Mutations in an antibody Fv against a DUF4428 domain-containing protein

The target is a DUF4428 domain-containing protein from Eubacteriales: MSRCVKCGKELNPIDVGLSKKLINRGATEFLCKACLAEKFAVTEALLDEKVRAFRAAGCVLFPPEDKE

The starting Fv, numbered sequentially along each chain, is: VH: QVQLVESGGGVVRPGRSLRLSCAASGFTFSKYSMNWVRQAPGKGLEWVAYISYDGSNKYYRDSVKGRFTISRDDSKNTLYLQMNSLRTEDTAVYYCARSHPDNFPGPRTGGQIIVWGLGTTVTVSS VL: DIVMTQSPLSLSVTPGEPASISCRSSQSLNEGSIFDFLDWYLQKPGHSPQLLIYLASIRYSGVPDRFSGSGSGTEYTLKISRVEAEDVGVYYCMQRITSPYTFGQGTKLEIK

A model of the two together, with the target as the first chain:
């Protein structure tokens, strides 16, 4: 189970996808959404907005929330 | 109050060396990546060098690589630029500049530069 | 190195009028369309530079809302909706997507 390398929080798929989008696609160390927001001096709400936009565009890093 | 104060500038002949210092106060120095940015008389801004918060990564513009060395001493809250083999084109005001906090792990794109010092003048002339 | 080209290099504006400064990069400044790593600075006469806009469009704390940034990829714009006397100085764009970090040539804004 991946954890944020800054704060130790257990990561969800959104955190991993954002880390790959914001840092690099091949990253093997990740930050949670809150730590990413702090790193880039943006709000978590802005990151949520970006996730929604990428998901709507079909980005594979942010698959639909539909039940599987 | 956050403050950056540069010193060590002066007038020197080509081929000589200078060491610039930047005294930091009002913040936890070890949490911040630092930059040197210069401005030749009547010219625009030119990035010179970068050092990460922990000192593990240093980057330089090509024209100073091999001649300039950026370093930091966190116990003294001081950033340094050792400038060797100075040339007339190095003549400029040199600014110490602090990036947005960058004490997180991960690949670097650099943080925005928020805090700037007042500058110290380096003149290289025959 | 990424070349940053500003236009115009000089601008003379009557107070209360809008101003617009463009910045073009020789390579893309975004990371897969999330952020554009383009910042705007103002250097007032006799002063050190100060941050205005980061990540192309985010105003730094304390910057008046008459300043706005836009653009993506290789083309960016700084707009001042109503120029005031304290806006006089030289405006720089800077890329920080890759080392060496590079500035545009600067745009001098003066009051008519």
């Amino acid at each position: 189970m991946s954890r944020c390398v800054k704060c130790g929080k257990e990561l969800n798929p959104i955190d991993v996808g954002l880390s790959k989008k914001l840092i690099n696609r091949g990253a093997t160390e990740f930050l949670c959404k809150a730590c990413l927001a702090e790193k880039f001096a943006v709000t978590e709400a802005l990151l949520d907005e970006k996730v929604r936009a990428f998901r709507a565009a079909g980005c594979v890093l942010f698959p639909p929330e539909d039940k599987e | 109050q956050v403050q950056l104060v540069e010193s060590g500038g002066g007038v020197v002949r080509p081929g000589r060396s200078l060491r610039l210092s930047c005294a930091a106060s009002g913040f936890t120095f070890s949490k911040y990546s630092m930059n040197w940015v210069r401005q030749a008389p009547g010219k625009g801004l030119e990035w010179v060098a970068y050092i990460s918060y922990d000192g593990s990564n240093k980057y330089y513009r090509d024209s100073v690589k091999g001649r300039f060395t950026i370093s930091r001493d966190d116990s003294k809250n001081t950033l340094y630029l050792q400038m060797n083999s100075l040339r007339t084109e190095d003549t400029a005001v040199y600014y110490c500049a602090r990036s947005h906090p960058d004490n997180f792990p991960g690949p670097r794109t650099g943080g925005q530069i928020i805090v700037w010092g007042l500058g110290t003048t380096v003149t290289v002339s025959s | 190195d990424i070349v940053m080209t500003q236009s115009p290099l000089s601008l003379s504006v009557t107070p209360g009028e809008p101003a617009s400064i463009s910045c073009r990069s020789s390579q893309s400044l975004n990371e897969g369309s999330i952020f554009d790593f383009l910042d705007w600075y103002l250097q007032k006469p006799g002063h050190s530079p100060q941050l205005l806009i980061y990540l192309a469009s985010i105003r730094y704390s304390g910057v008046p809302d008459r300043f706005s940034g836009s653009g993506s990829g290789t083309e960016y714009t700084l707009k001042i909706s109503r120029v005031e006397a304290e806006d006089v100085g030289v405006y720089y764009c800077m890329q920080r997507i890759t080392s060496p970090y590079t500035f545009g040539q600067g745009t001098k804004l003066e009051i008519k």

All structures and effects on binding are computed rather than measured, and may be mistaken.

Round 1 changes heavy-chain Pro107 to Tyr and light-chain Ile34 to Trp, and the design ranks about the same. Where the proline has no stable contact, the tyrosine meets target Ile23, Leu31 and Lys39 and hydrogen-bonds to the Glu29 backbone. The tryptophan keeps the isoleucine's contacts with target Lys21, Leu22 and Phe54 and adds Lys50. The extra contacts bring no net benefit, so the starting design remains the running best.

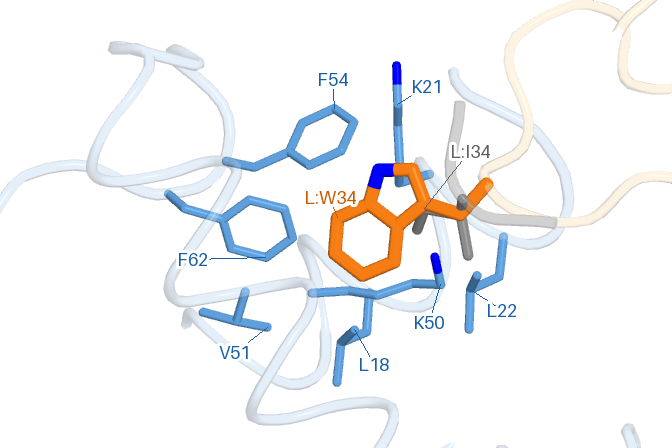
Light-chain Ile34 to Trp is shown near target Lys21, Leu22, Lys50 and Phe54, with the old side chain gray, the new one orange and target residues blue. Dashes in these pictures mark polar contacts in a single prediction; only those that persist from model to model count as bonds in the text.

In round 2, light-chain Tyr54 to Trp makes predicted affinity fall sharply. This framework tyrosine rests against target Ala41 and hydrogen-bonds to its backbone. The variant cannot be placed reliably on the target, perhaps because tryptophan is bulkier and lacks the hydroxyl.

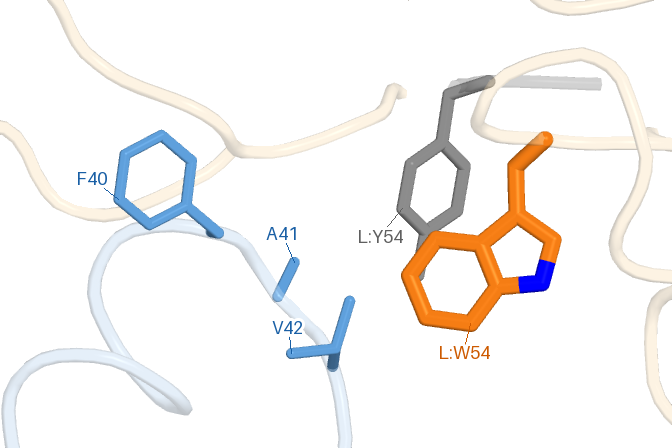
Light-chain Tyr54 to Trp is shown beside target Phe40, Ala41 and Val42.

Round 3 combines light-chain Phe35 to Tyr with light-chain Leu55 to Val and ranks far worse. Phe35, in CDR-L1, sits among target Leu22, Phe40, Val42, Leu46 and Leu47, while Leu55, in CDR-L2, grazes target Phe40 and Val42. The variant has no dependable binding geometry. Burying a hydroxyl in this hydrophobic patch may be costly, but either mutation could be responsible.

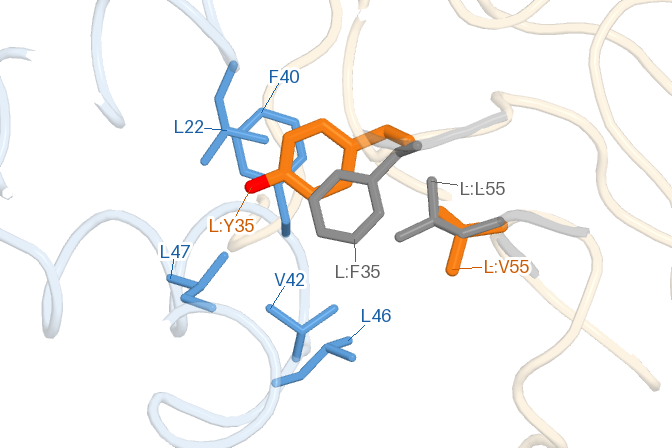
Light-chain Phe35 to Tyr and Leu55 to Val are overlaid on the earlier pose, near target Leu22, Phe40, Val42, Leu46 and Leu47.

With light-chain Ser33 to Gln and Phe37 to Trp in round 4, computed binding is essentially unchanged. Like the serine, the glutamine only skims the target around Lys21 and Phe54. The tryptophan preserves the contact with target Phe40, although light-chain Phe35 loses target Leu46 and Leu47. Neither mutation is kept.

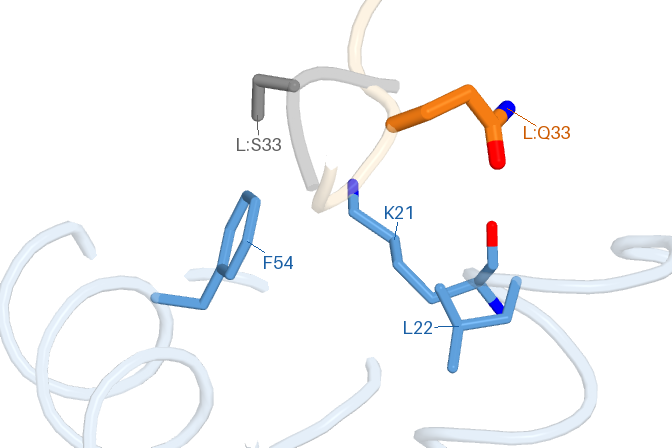
Light-chain Ser33 to Gln is shown near target Lys21, Leu22 and Phe54.

Round 5, light-chain Phe37 to Leu, ranks about level with the running best and is not retained. The smaller side chain no longer holds against target Phe40, which suggests that this ring contact contributes little.

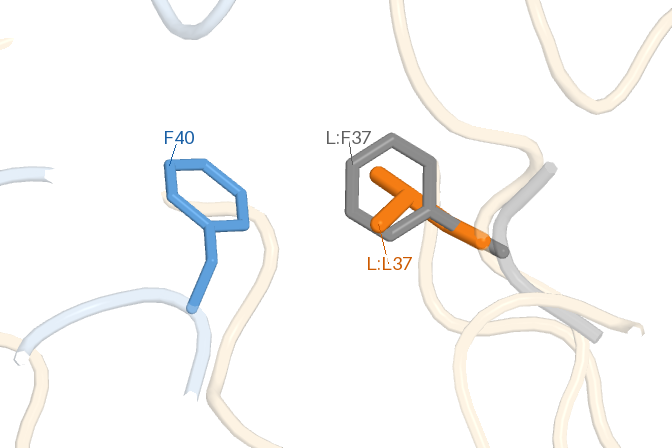
Light-chain Phe37 to Leu is shown with target Phe40.

Round 6 changes light-chain Ile58 to Lys in CDR-L2, and the modelled interface deteriorates. The isoleucine lightly brushes target Val42 and Leu46. A charge may be unwelcome beside these nonpolar residues, though the variant's placement is too uncertain to confirm this.

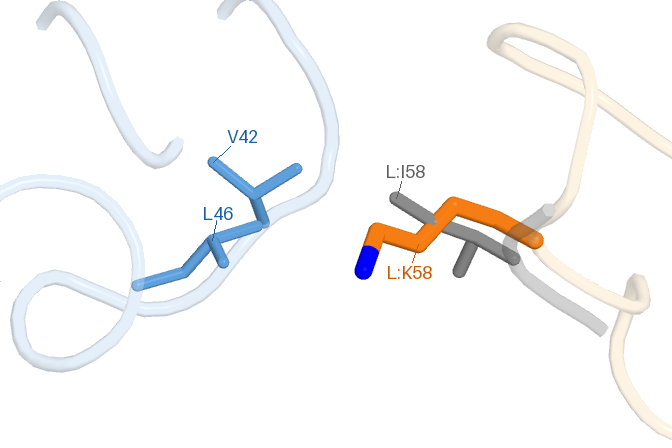
Light-chain Ile58 to Lys is shown near target Val42 and Leu46.

With heavy-chain Gly106 to Leu in round 7, predicted affinity rises. This CDR-H3 glycine has no lasting contact, whereas the leucine lies against target Ile23. Pairing these aliphatic side chains probably buries more hydrophobic surface. The variant becomes the running best.

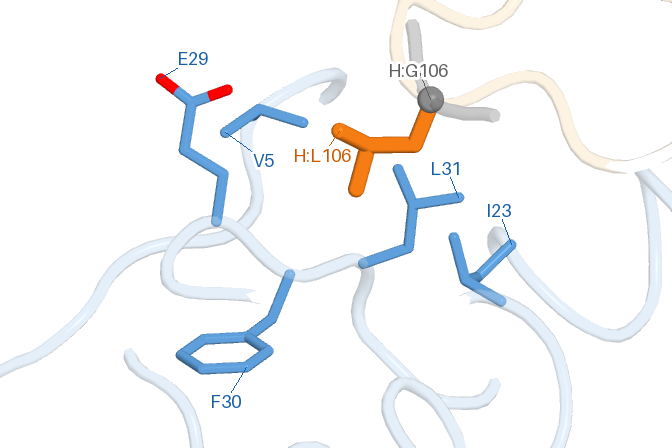
Heavy-chain Gly106 to Leu is shown among target Val5, Ile23, Glu29, Phe30 and Leu31.

Round 8 introduces light-chain Ile34 to Met and Phe37 to Tyr, and the modelled interface improves. In the running best, Ile34 touches target Lys21, Leu22, Lys50 and Phe54. Methionine keeps these, reaches target Leu18 and Phe62, and makes a backbone hydrogen bond to Lys50. Tyr37 stays against target Phe40, and heavy-chain Pro105 gains contact with target Lys6. The longer, flexible methionine may fit the pocket more deeply, but its effect is not isolated. Both mutations are carried forward.

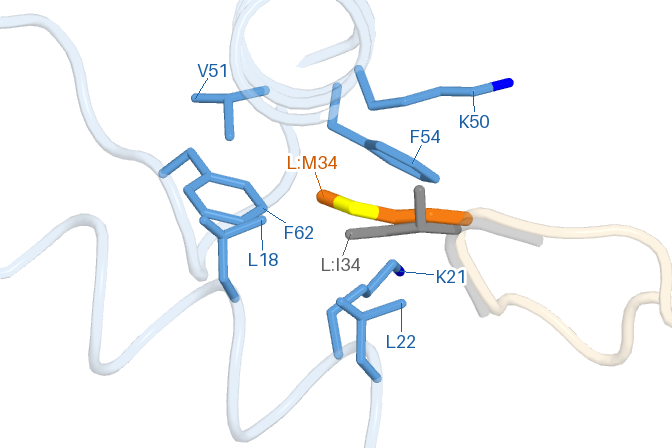
Light-chain Ile34 to Met is shown among target Leu18, Lys21, Leu22, Lys50, Phe54 and Phe62.

Heavy-chain Pro105 to Ala and Arg108 to Leu come together in round 9, and computed binding goes down. The proline's contacts with target Val5 and Lys6 disappear, as does the arginine's with target Phe40. Heavy-chain Phe104 also loses target Cys35. The replacements may be too short to reach, or may reshape CDR-H3.

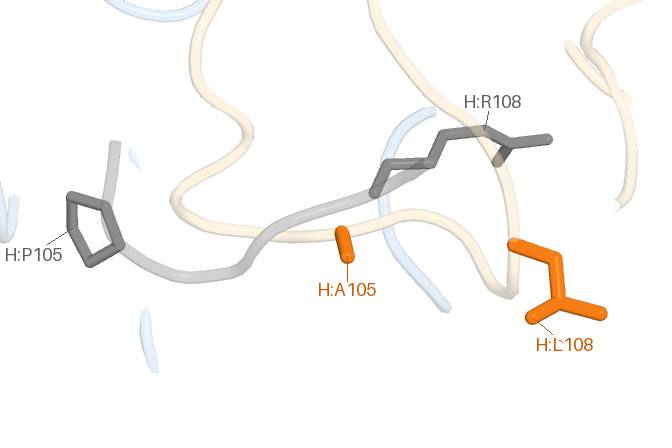
Heavy-chain Pro105 to Ala and Arg108 to Leu are shown with the old binder overlaid on the new pose.

Round 10, heavy-chain Phe104 to Tyr with light-chain Tyr101 to Leu, ranks worse. The phenylalanine lies against target Lys6, Leu31, Cys35, Glu38 and Lys39. Tyrosine trades the packing with Cys35 and Glu38 for a hydrogen bond to Glu38, and heavy-chain Pro105 loses target Lys6. Light-chain position 101, in CDR-L3, makes no consistent contact with either side chain, so any effect there is probably indirect.

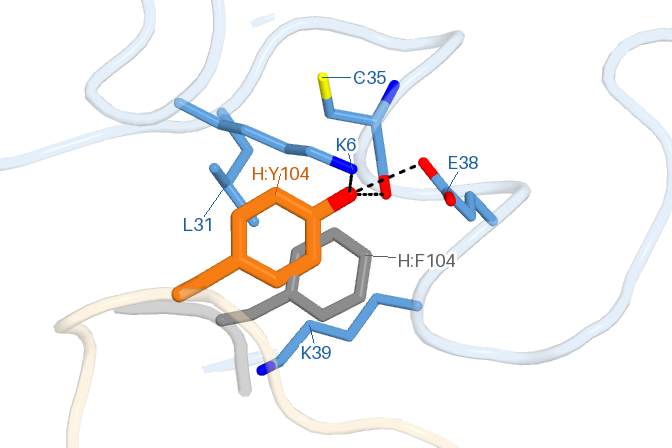
Heavy-chain Phe104 to Tyr is shown among target Lys6, Leu31, Cys35, Glu38 and Lys39.

When round 11 pairs heavy-chain Asn103 to Arg with heavy-chain Phe104 to Tyr, predicted affinity falls. Arginine, like asparagine, merely grazes target Lys6, and the tyrosine retains only target Leu31 and Lys39. Heavy-chain Pro105 and Leu106 lose target Lys6 and Phe30, respectively, suggesting a looser fit along the loop.

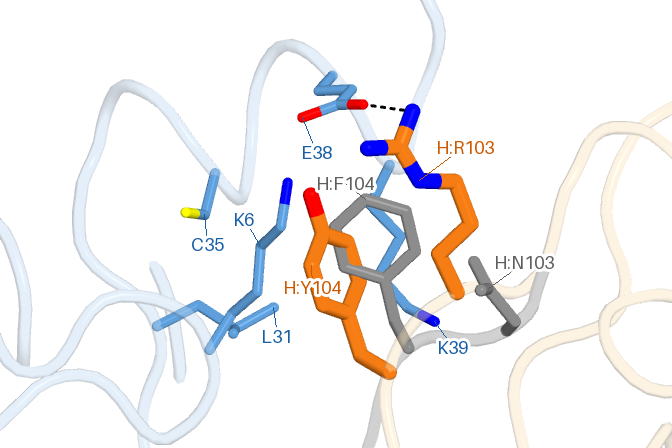
Heavy-chain Asn103 to Arg and Phe104 to Tyr are shown near target Lys6, Leu31, Cys35, Glu38 and Lys39.

Round 12 changes heavy-chain Pro105 to Leu and light-chain Leu55 to Gly, and computed binding goes down steeply. Beforehand, the proline contacts target Val5 and Lys6, and Leu55 borders target Phe40 and Val42. Afterwards, no trustworthy complex emerges. Removing a proline and introducing a glycine could each loosen a loop, and their effects cannot be separated.

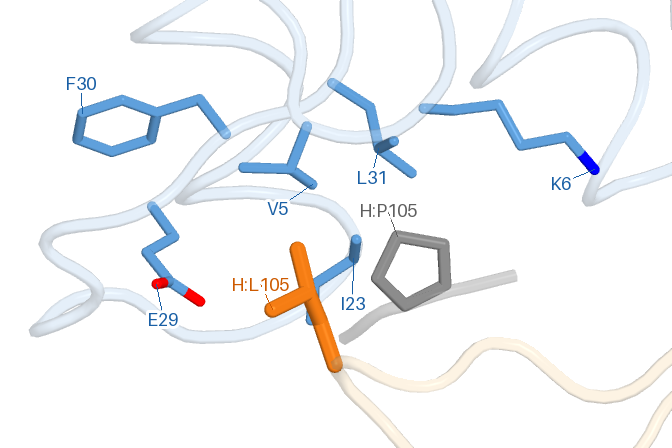
Heavy-chain Pro105 to Leu is overlaid on the earlier pose, near target Val5, Lys6, Ile23 and Leu31.

In round 13, heavy-chain Phe104 to Tyr alone ranks worse. The tyrosine again hydrogen-bonds to target Glu38 while giving up packing with Cys35 and Glu38. Heavy-chain Leu106 gains target Leu31, but heavy-chain Pro105 loses target Lys6. In this loop arrangement, the hydrogen bond apparently does not repay the lost packing.

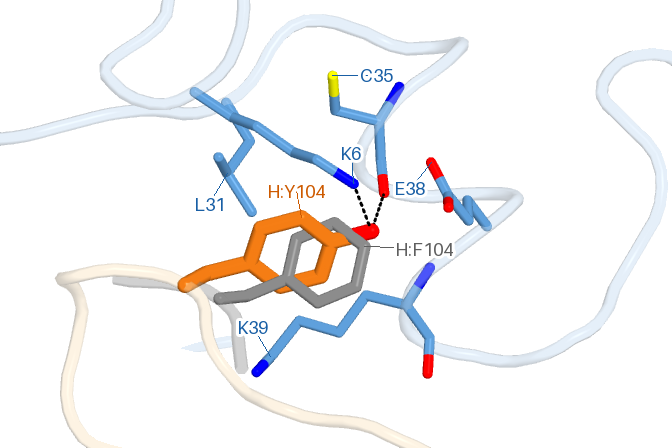
Heavy-chain Phe104 to Tyr is shown beside target Lys6, Leu31, Cys35, Glu38 and Lys39.

With light-chain Ser33 to Asp and Tyr54 to Phe in round 14, the modelled interface deteriorates. The aspartate settles against target Phe54, which the serine only skims, and heavy-chain Pro107 gains target Ile23. The new phenylalanine still rests on target Ala41 but cannot hydrogen-bond to its backbone. That loss is a plausible cause, consistent with round 2, although the aspartate's charge may also matter.

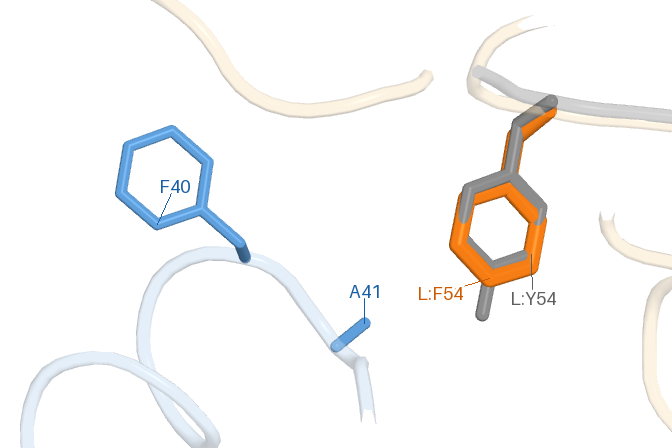
Light-chain Tyr54 to Phe is shown with target Phe40 and Ala41.

Round 15 combines heavy-chain Phe104 to Tyr with heavy-chain Gly111 to Pro, and computed binding goes up. Neither glycine nor proline at 111 engages the target, yet the CDR-H3 contacts rearrange. Tyr104 leaves the phenylalanine's site to lie against target Glu29 and hydrogen-bond to it. Heavy-chain Asn103 gains a backbone hydrogen bond to target Lys39, Pro105 shifts from target Lys6 to Ile23 and Leu31, and heavy-chain Leu106 loses target Val5 and Glu29. Only Pro111 distinguishes this variant from that of round 13, so its rigid backbone probably favors a loop shape that suits the tyrosine. Both mutations enter the running best.

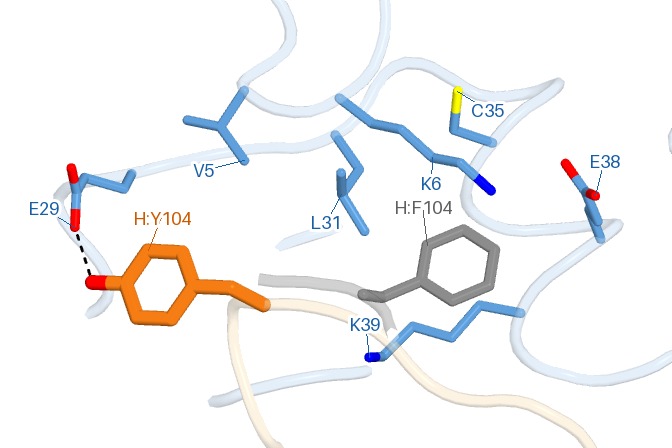
Heavy-chain Phe104 to Tyr is shown near target Lys6, Glu29, Leu31, Glu38 and Lys39.

Round 16 changes light-chain Met34 to Phe and Tyr54 to Trp, and predicted affinity falls greatly. The methionine nestles among target Leu18, Lys21, Leu22, Lys50, Val51, Phe54 and Phe62, and the tyrosine bonds to the target Ala41 backbone. The variant cannot be positioned with confidence. Given round 2, the tryptophan may suffice to explain this, leaving the phenylalanine's effect unknown.

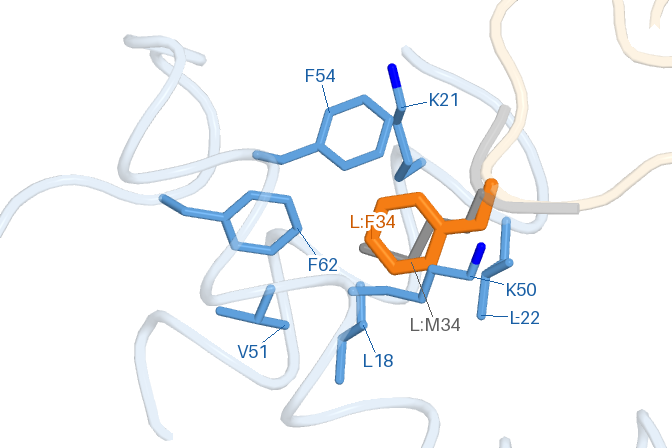
Light-chain Met34 to Phe is shown among target Leu18, Lys21, Leu22, Lys50, Val51, Phe54 and Phe62.

The best design overall comes from round 15. It carries heavy-chain Phe104 to Tyr, Gly106 to Leu and Gly111 to Pro, with light-chain Ile34 to Met and Phe37 to Tyr. It ranks far better than the start, and its interface is predicted with confidence.

Its sequence is: VH: QVQLVESGGGVVRPGRSLRLSCAASGFTFSKYSMNWVRQAPGKGLEWVAYISYDGSNKYYRDSVKGRFTISRDDSKNTLYLQMNSLRTEDTAVYYCARSHPDNYPLPRTGPQIIVWGLGTTVTVSS VL: DIVMTQSPLSLSVTPGEPASISCRSSQSLNEGSMFDYLDWYLQKPGHSPQLLIYLASIRYSGVPDRFSGSGSGTEYTLKISRVEAEDVGVYYCMQRITSPYTFGQGTKLEIK

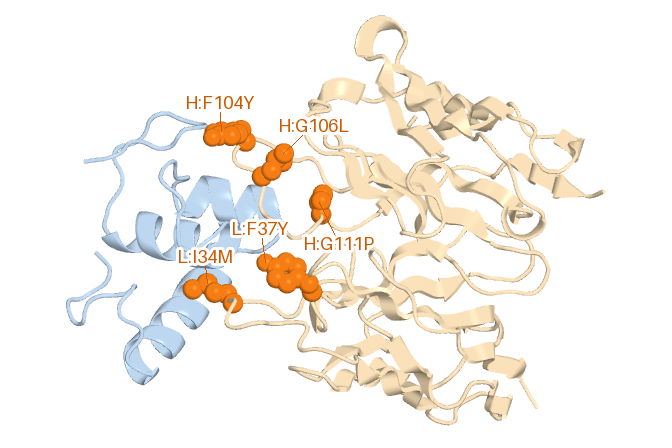
The whole final complex is shown with the target pale blue, the binder pale orange and the mutated side chains as orange spheres.

The predictions favor a binder that covers the target's hydrophobic helical surface with CDR-L1. Flexible, nonpolar light-chain Met34 reaches target Leu18, Leu22, Phe54 and Phe62, while aromatic light-chain Phe35 covers target Phe40, Val42, Leu46 and Leu47. Light-chain position 54 does best as tyrosine, whose hydroxyl can bond to the target Ala41 backbone, whereas light-chain position 37 tolerates several side chains.

In the heavy chain, the favored design keeps His100 bonded to the target Glu38 backbone and Asp102 in a salt bridge with target Lys39, though neither is varied. It also has nonpolar Pro105 and Pro107 against target Ile23, leucine rather than glycine at 106, and Tyr104 on target Glu29, supported by Pro111. The predictions disfavor heavy-chain Tyr104 without that proline, tryptophan at light-chain 54 and lysine at light-chain 58. Replacing heavy-chain Pro105 or light-chain Phe35 or Leu55 also looks risky, although that evidence comes only from paired mutations.